Client: An arginine sits on a strand in the binding site of my target, the ferrous iron transporter FeoA-like domain-containing protein from Sutterellaceae.

The target sequence is: MIMKKTMSRIHPLTESDLMTNVTVVRMKLDVSEQEKLSQLGLHQGGTIRVLQRALNEPLLLAIGDARIGVNYETAQKIFVY

My starting minibinder, 69 residues long, is: QLMRELTSAYRKYRHKLREDEPITLLWREFRAIARKYPDDLLESASGGGTAEDVLVRIANAFFAEAARQ

Co-folded model of the target and the binder:
Amino acid sequence: MIMKKTMSRIHPLTESDLMTNVTVVRMKLDVSEQEKLSQLGLHQGGTIRVLQRALNEPLLLAIGDARIGVNYETAQKIFVY
Amino acid sequence: QLMRELTSAYRKYRHKLREDEPITLLWREFRAIARKYPDDLLESASGGGTAEDVLVRIANAFFAEAARQ
Repeated sequence: MIMKKTMSRIHPLTESDLMTNVTVVRMKLDVSEQEKLSQLGLHQGGTIRVLQRALNEPLLLAIGDARIGVNYETAQKIFVY
Repeated sequence: QLMRELTSAYRKYRHKLREDEPITLLWREFRAIARKYPDDLLESASGGGTAEDVLVRIANAFFAEAARQ
């Protein structure tokens, strides 16, 4: 299997390349907020893809077959690689 | 009137929401519709959060509905 080698750098979700699979490392969010995201399919260790983003606007994410919006401020606290 | 516009936009795309491009177009339309209304109206429609939080919550409800089809 040939995979595109992406440098492994932990970065906020708001800085991820579009349409690129990234893995959630940690969420600097309180437990209640993390549980709400988990109910939408967004978990620590999960794989997600950003479908659309713009500065200071909510992000549109793909998580498996699910699609969810996440506020910009929340996405800034979600760290991926 | 806000909810009628959001629902109308959703219905226009609902049979195509398994594809990334139509869901991105619907997402952009939701935001365009919301910009026509004062933030106070959006914030009063939900049990907390900013106008942006409310819009995201509404959009996620539509996306979840589409996924169940």

Consultant: All the structures and binding effects we discuss are computed, not measured. Each design mutates the binder and is compared with the parent, the best design so far.

Client: Predict what p.Arg28Met with p.Val56Glu does to target engagement.

Consultant: Probably far weaker engagement, with no reliable pose. In the parent, Arg28 on helix 2 only grazes target Gln52, while Val56 on helix 4 rests against target Pro58 and Gly69. Burying a charge there may be costly, though neither mutation is tested alone.

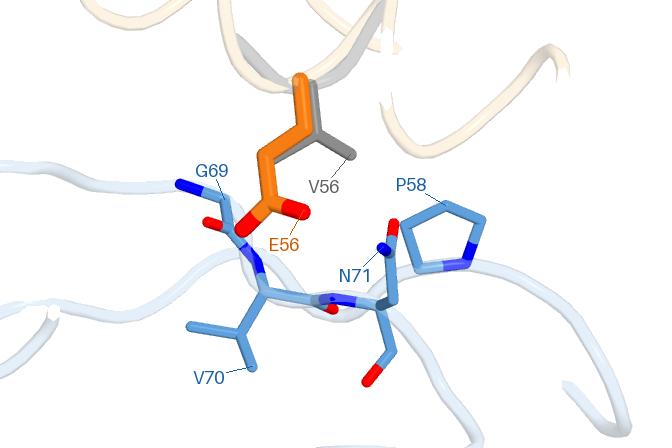
The p.Val56Glu variant is overlaid on the parent's pose, with the old side chain gray, the new one orange, and target Pro58, Gly69, Val70 and Asn71 blue. The close-ups each come from a single predicted structure, whose polar contacts are dashed; a bond that most other predictions lack is treated as absent in the text.

Client: Would p.Phe63Glu bind any differently from the parent?

Consultant: Yes, far more weakly in the prediction, and no dependable pose emerges. Phe63 on helix 4 lies against target Leu60 and Arg67. Glutamate might seem a good partner for arginine, but it presumably cannot replace the ring's nonpolar surface.

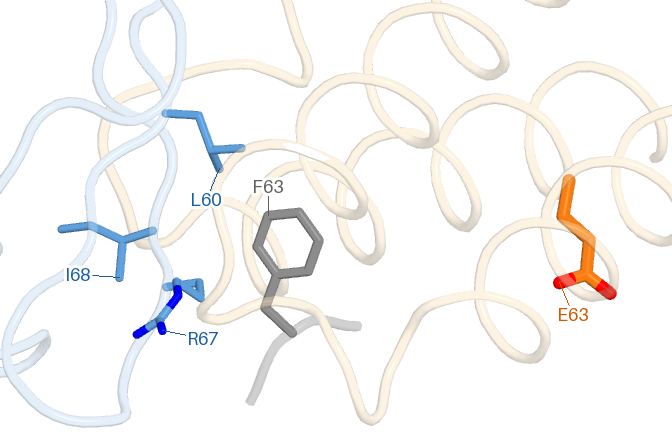
Overlaid on the parent's pose, p.Phe63Glu appears with target Leu60, Arg67 and Ile68.

Client: True or false: p.Asp20Val makes a weaker binder.

Consultant: True, predicted binding weakens. Asp20 on helix 2 forms salt bridges with target Arg49 and Arg67 and touches Leu51, whereas valine meets only target Met19. It may fit this spot too poorly to make up for those losses.

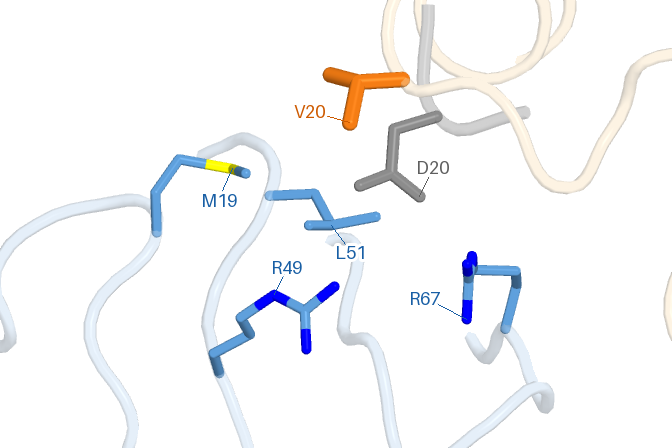
Here p.Asp20Val appears with target Met19, Arg49, Leu51 and Arg67.

Client: Does p.Ser44Met weaken or strengthen binding?

Consultant: It strengthens modelled binding and becomes the parent. Neither side chain at this helix 3 position keeps contact with the target. Binder Asp20 gains contact with target Met19, but that does not clearly explain the improvement.

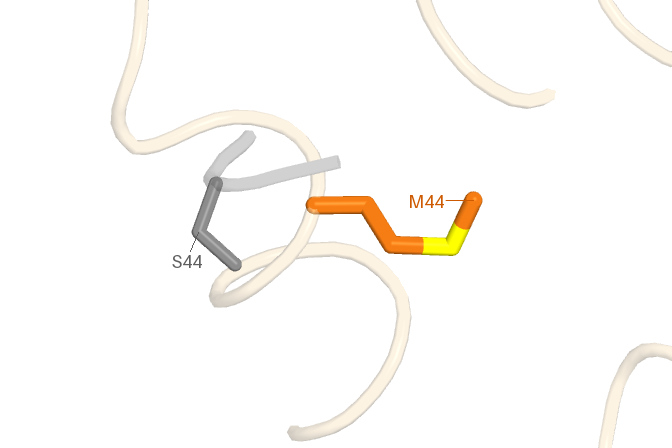
No target residue is near enough to draw beside p.Ser44Met.

Client: Tell me whether p.Arg31Leu with p.Glu52Tyr binds better or worse.

Consultant: Far better by prediction, so both carry forward. Leu31 gives up arginine's salt bridge to target Glu57 but stays against target Pro58, which Tyr52 also touches, as the glutamate does in the parent. Binder Thr24 loses contact with target Gln52. Uncharged neighbours plausibly suit the proline ring better, although the credit belongs to the pair.

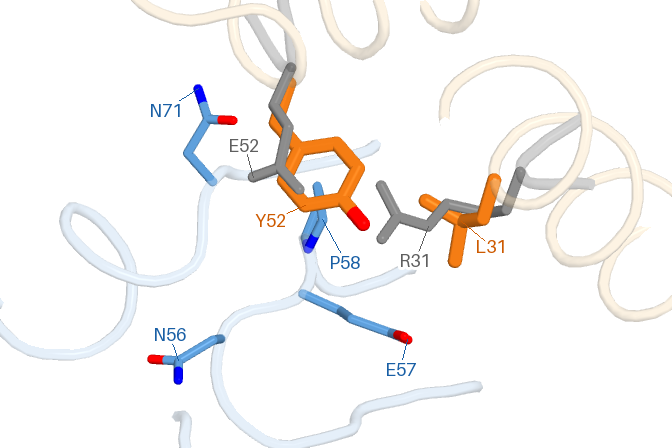
Both p.Glu52Tyr and p.Arg31Leu appear with target Asn56, Glu57, Pro58 and Asn71.

Client: What do you predict for p.Ile23Ala?

Consultant: Probably stronger engagement, making this the parent. Isoleucine on helix 2 touches target Leu60 and Arg67; alanine keeps only Arg67. In the nearby binder loop, Leu17 gains a backbone hydrogen bond to target Arg67, and Arg18 reaches target Asp65. The smaller side chain may let that loop settle closer.

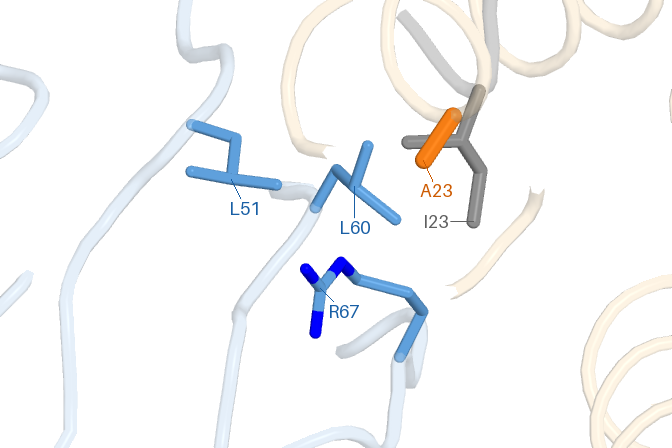
Target Leu51, Leu60 and Arg67 are drawn around p.Ile23Ala.

Client: Would p.Asp53Glu change binding?

Consultant: No, essentially no change is expected, so the parent stays. Asp53 on helix 4 hydrogen-bonds to target Asn71. The longer glutamate only brushes that residue, while binder Val56 gains contact with it, suggesting the bond is dispensable.

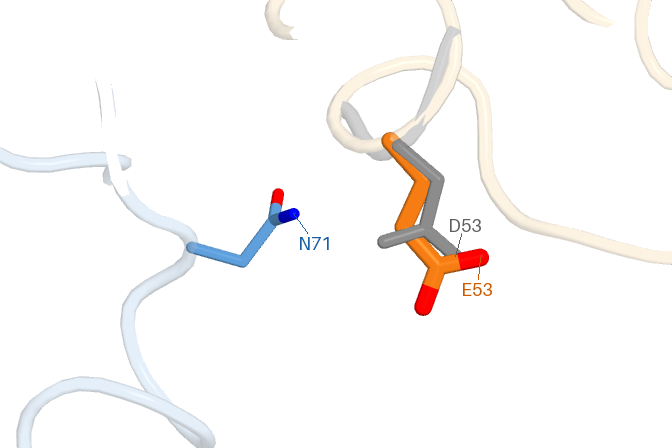
Target Asn71 is drawn beside p.Asp53Glu.

Client: True or false: p.Asp20Pro weakens binding.

Consultant: False; computed binding barely shifts. Proline loses the salt bridges to target Arg49 and Arg67 but keeps target Met19 and Leu51. Since valine loses Leu51, albeit in an earlier parent, fit may matter more than charge here.

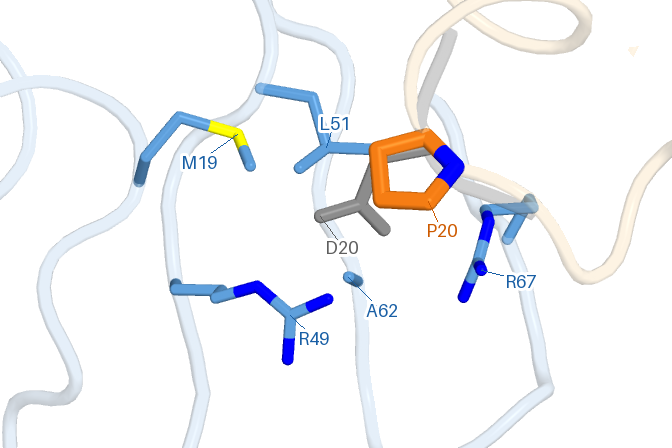
This view shows p.Asp20Pro with target Met19, Arg49, Leu51, Ala62 and Arg67.

Client: Does p.Thr7Arg with p.Thr24Ile weaken or strengthen it?

Consultant: Neither; the prediction is steady. Position 7 on helix 1 has no lasting target contact either way. Thr24 skims target Leu51, Gln52 and Leu60, whereas isoleucine settles against Leu51, and binder Asn60 picks up target Leu40. The added packing brings no evident benefit.

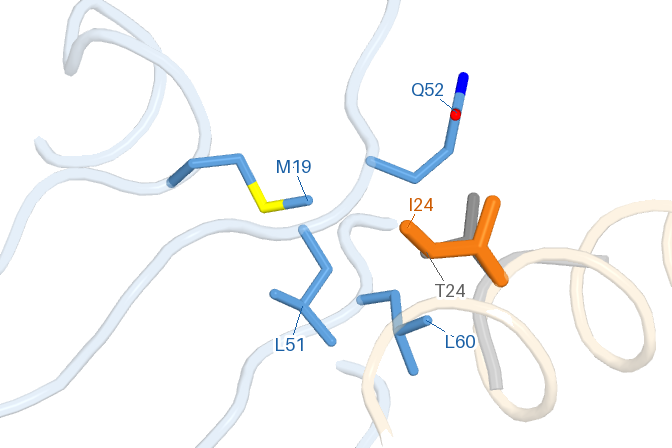
Target Met19, Leu51, Gln52 and Leu60 surround p.Thr24Ile.

Client: Is binding better or worse with p.Arg18Tyr and p.Asn60Glu?

Consultant: Worse, as modelled. Tyr18 keeps the backbone hydrogen bond to target Arg67 and still touches target Asp65, but without a salt bridge. Glu60 trades contact with target Ile68 and a hydrogen bond to Gly69's backbone for a salt bridge to target Lys36 and contact with Leu40. Binder Trp27 gains a hydrogen bond to target Pro58's backbone. The losses apparently outweigh the gains, though neither mutation is isolated.

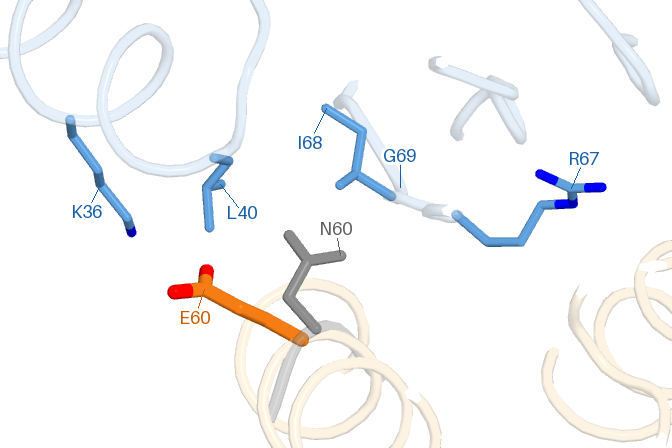
Here p.Asn60Glu appears with target Lys36, Leu40, Arg67, Ile68 and Gly69.

Client: Predict the consequence of p.Gly49Glu.

Consultant: Probably no change in engagement. This loop position makes no persistent target contact as either glycine or glutamate.

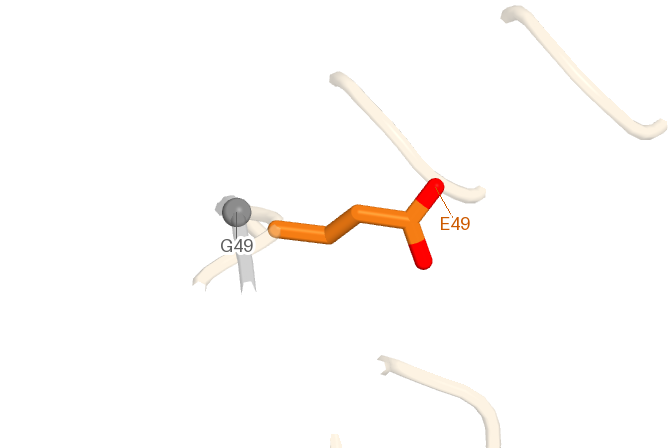
The view of p.Gly49Glu has no target residue close enough to draw.

Client: Would p.Tyr52Leu with p.Asp53Glu bind any differently?

Consultant: No, predicted binding is essentially the same. Leu52 keeps tyrosine's contact with target Pro58 but not Glu57, and Glu53 touches target Asn71 without the hydrogen bond. An aromatic ring seems unnecessary at binder position 52.

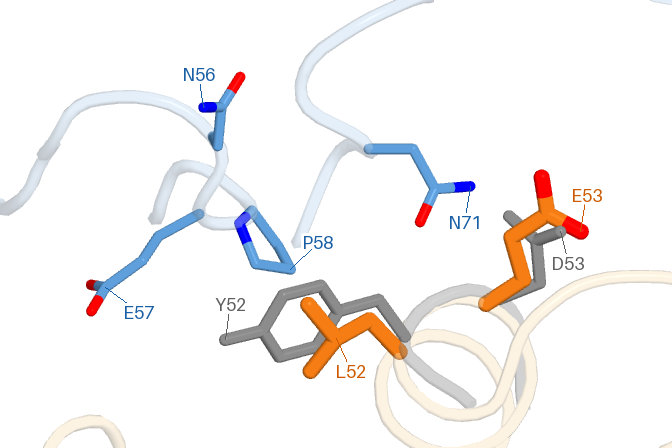
Target Asn56, Glu57, Pro58 and Asn71 accompany p.Tyr52Leu and p.Asp53Glu.

Client: True or false: p.Leu17Arg makes a weaker binder.

Consultant: True, it is expected to be weaker. Leu17's backbone hydrogen bond to target Arg67 disappears, and nothing steady replaces it. A positive charge near that arginine may displace the loop.

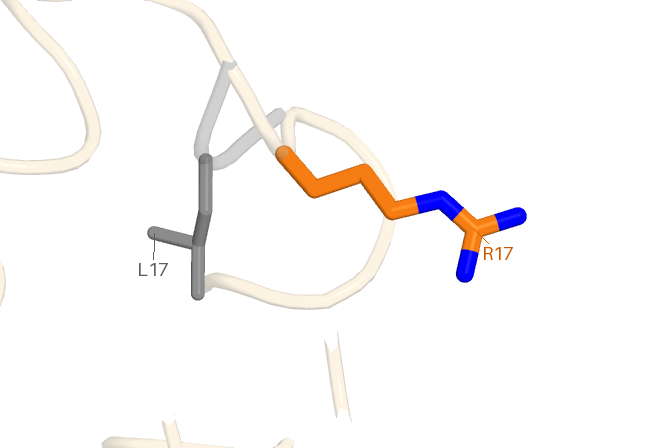
Here p.Leu17Arg is shown with no target residue in drawing range.

Client: Does p.Leu17Ile weaken or strengthen binding?

Consultant: Neither; modelled binding holds. Isoleucine keeps the backbone bond to target Arg67 and also leans against it, although binder Arg18 loses its salt bridge to target Asp65. A nonpolar side chain seems to preserve the loop's backbone contact.

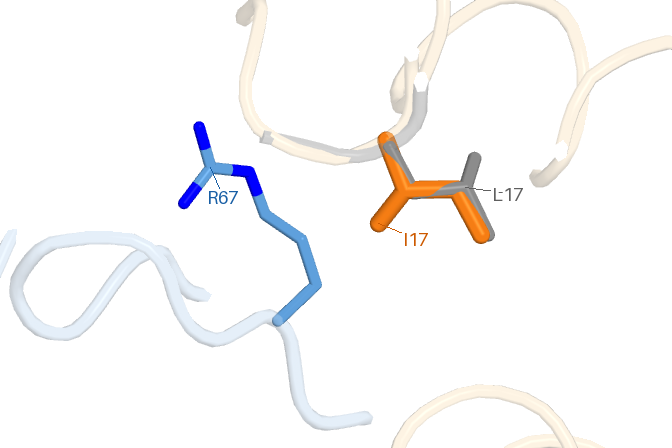
Target Arg67 is drawn beside p.Leu17Ile.

Client: Tell me whether p.Leu31Gln with p.Asn60Asp binds better or worse.

Consultant: Far worse in the prediction. Leu31 only grazes target Glu57 and Pro58, while glutamine hydrogen-bonds to Glu57. Asp60 keeps asparagine's contacts with target Ile68 and Gly69. However, binder Leu17 loses its bond to target Arg67, and binder Phe63 loses target Ile68. Both designs with an acid at position 60 suffer, so that charge may be unwelcome, but each carries a second mutation.

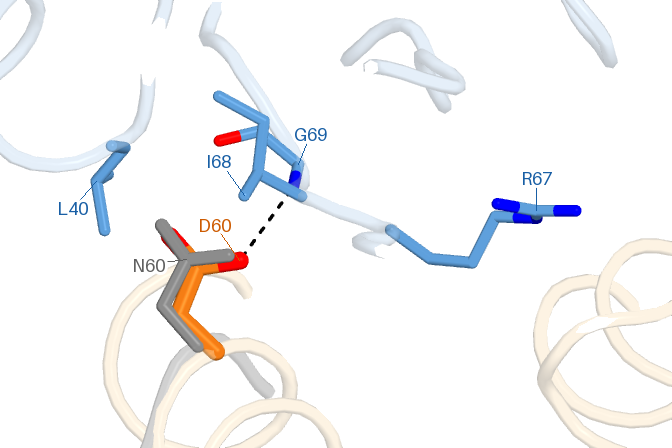
This view shows p.Asn60Asp with target Leu40, Arg67, Ile68 and Gly69.

Client: What is your prediction for p.Thr24Val?

Consultant: Probably unchanged engagement. Replacing the hydroxyl with a methyl firms up a glancing contact with target Leu51, while binder Arg18 loses its salt bridge to target Asp65. As with isoleucine, extra nonpolar surface here seems to offer no net gain.

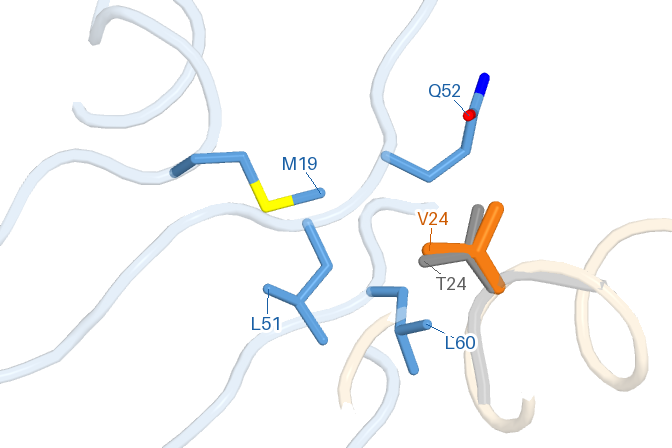
Target Met19, Leu51, Gln52 and Leu60 surround p.Thr24Val.

Client: Would p.Arg18Lys bind differently from the parent?

Consultant: No, computed binding is about equal. Lysine retains contact with target Asp65 and the backbone bond to target Arg67. It lacks the Asp65 salt bridge, which therefore appears optional.

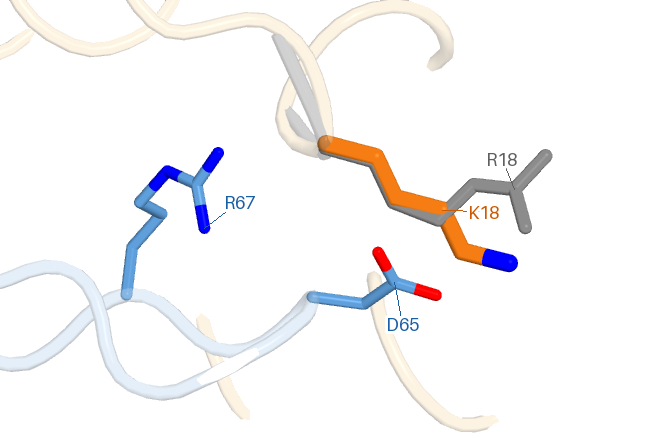
Target Asp65 and Arg67 are drawn with p.Arg18Lys.

Client: Which design is best overall?

Consultant: The one carrying p.Ile23Ala, p.Arg31Leu, p.Ser44Met and p.Glu52Tyr. It has a confidently modelled interface and is predicted to bind far better than the start.

Its sequence is: QLMRELTSAYRKYRHKLREDEPATLLWREFLAIARKYPDDLLEMASGGGTAYDVLVRIANAFFAEAARQ

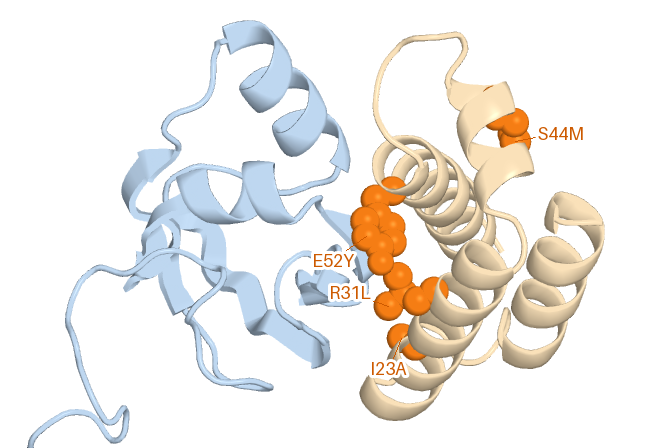
The whole final complex shows the target in pale blue and the binder in pale orange, with side chains that differ from the start as orange spheres.

Client: So what does this target want from a binder?

Consultant: The predictions favor a nonpolar core, with binder Trp27, Val56 and Phe63 covering target Pro58, Leu60 and the strand from Arg67 to Val70. Trp27's role rests on contacts alone, since it is never mutated. Beside target Pro58, they favor binder Leu31 paired with tyrosine or leucine at 52.

Around target Arg67, they favor a small alanine at binder position 23, leucine or isoleucine at 17, and aspartate or proline at 20, with the loop's backbone hydrogen bonds intact. Neutral Asn60 appears to suit the backbone of target Gly69, and binder Met44 helps for unclear reasons.

They argue against glutamate at 63, arginine at 17 and valine at 20, and, less certainly because those mutations come in pairs, against acids at 56 and 60. Overall, close fit and backbone hydrogen bonds seem to count for more than individual salt bridges.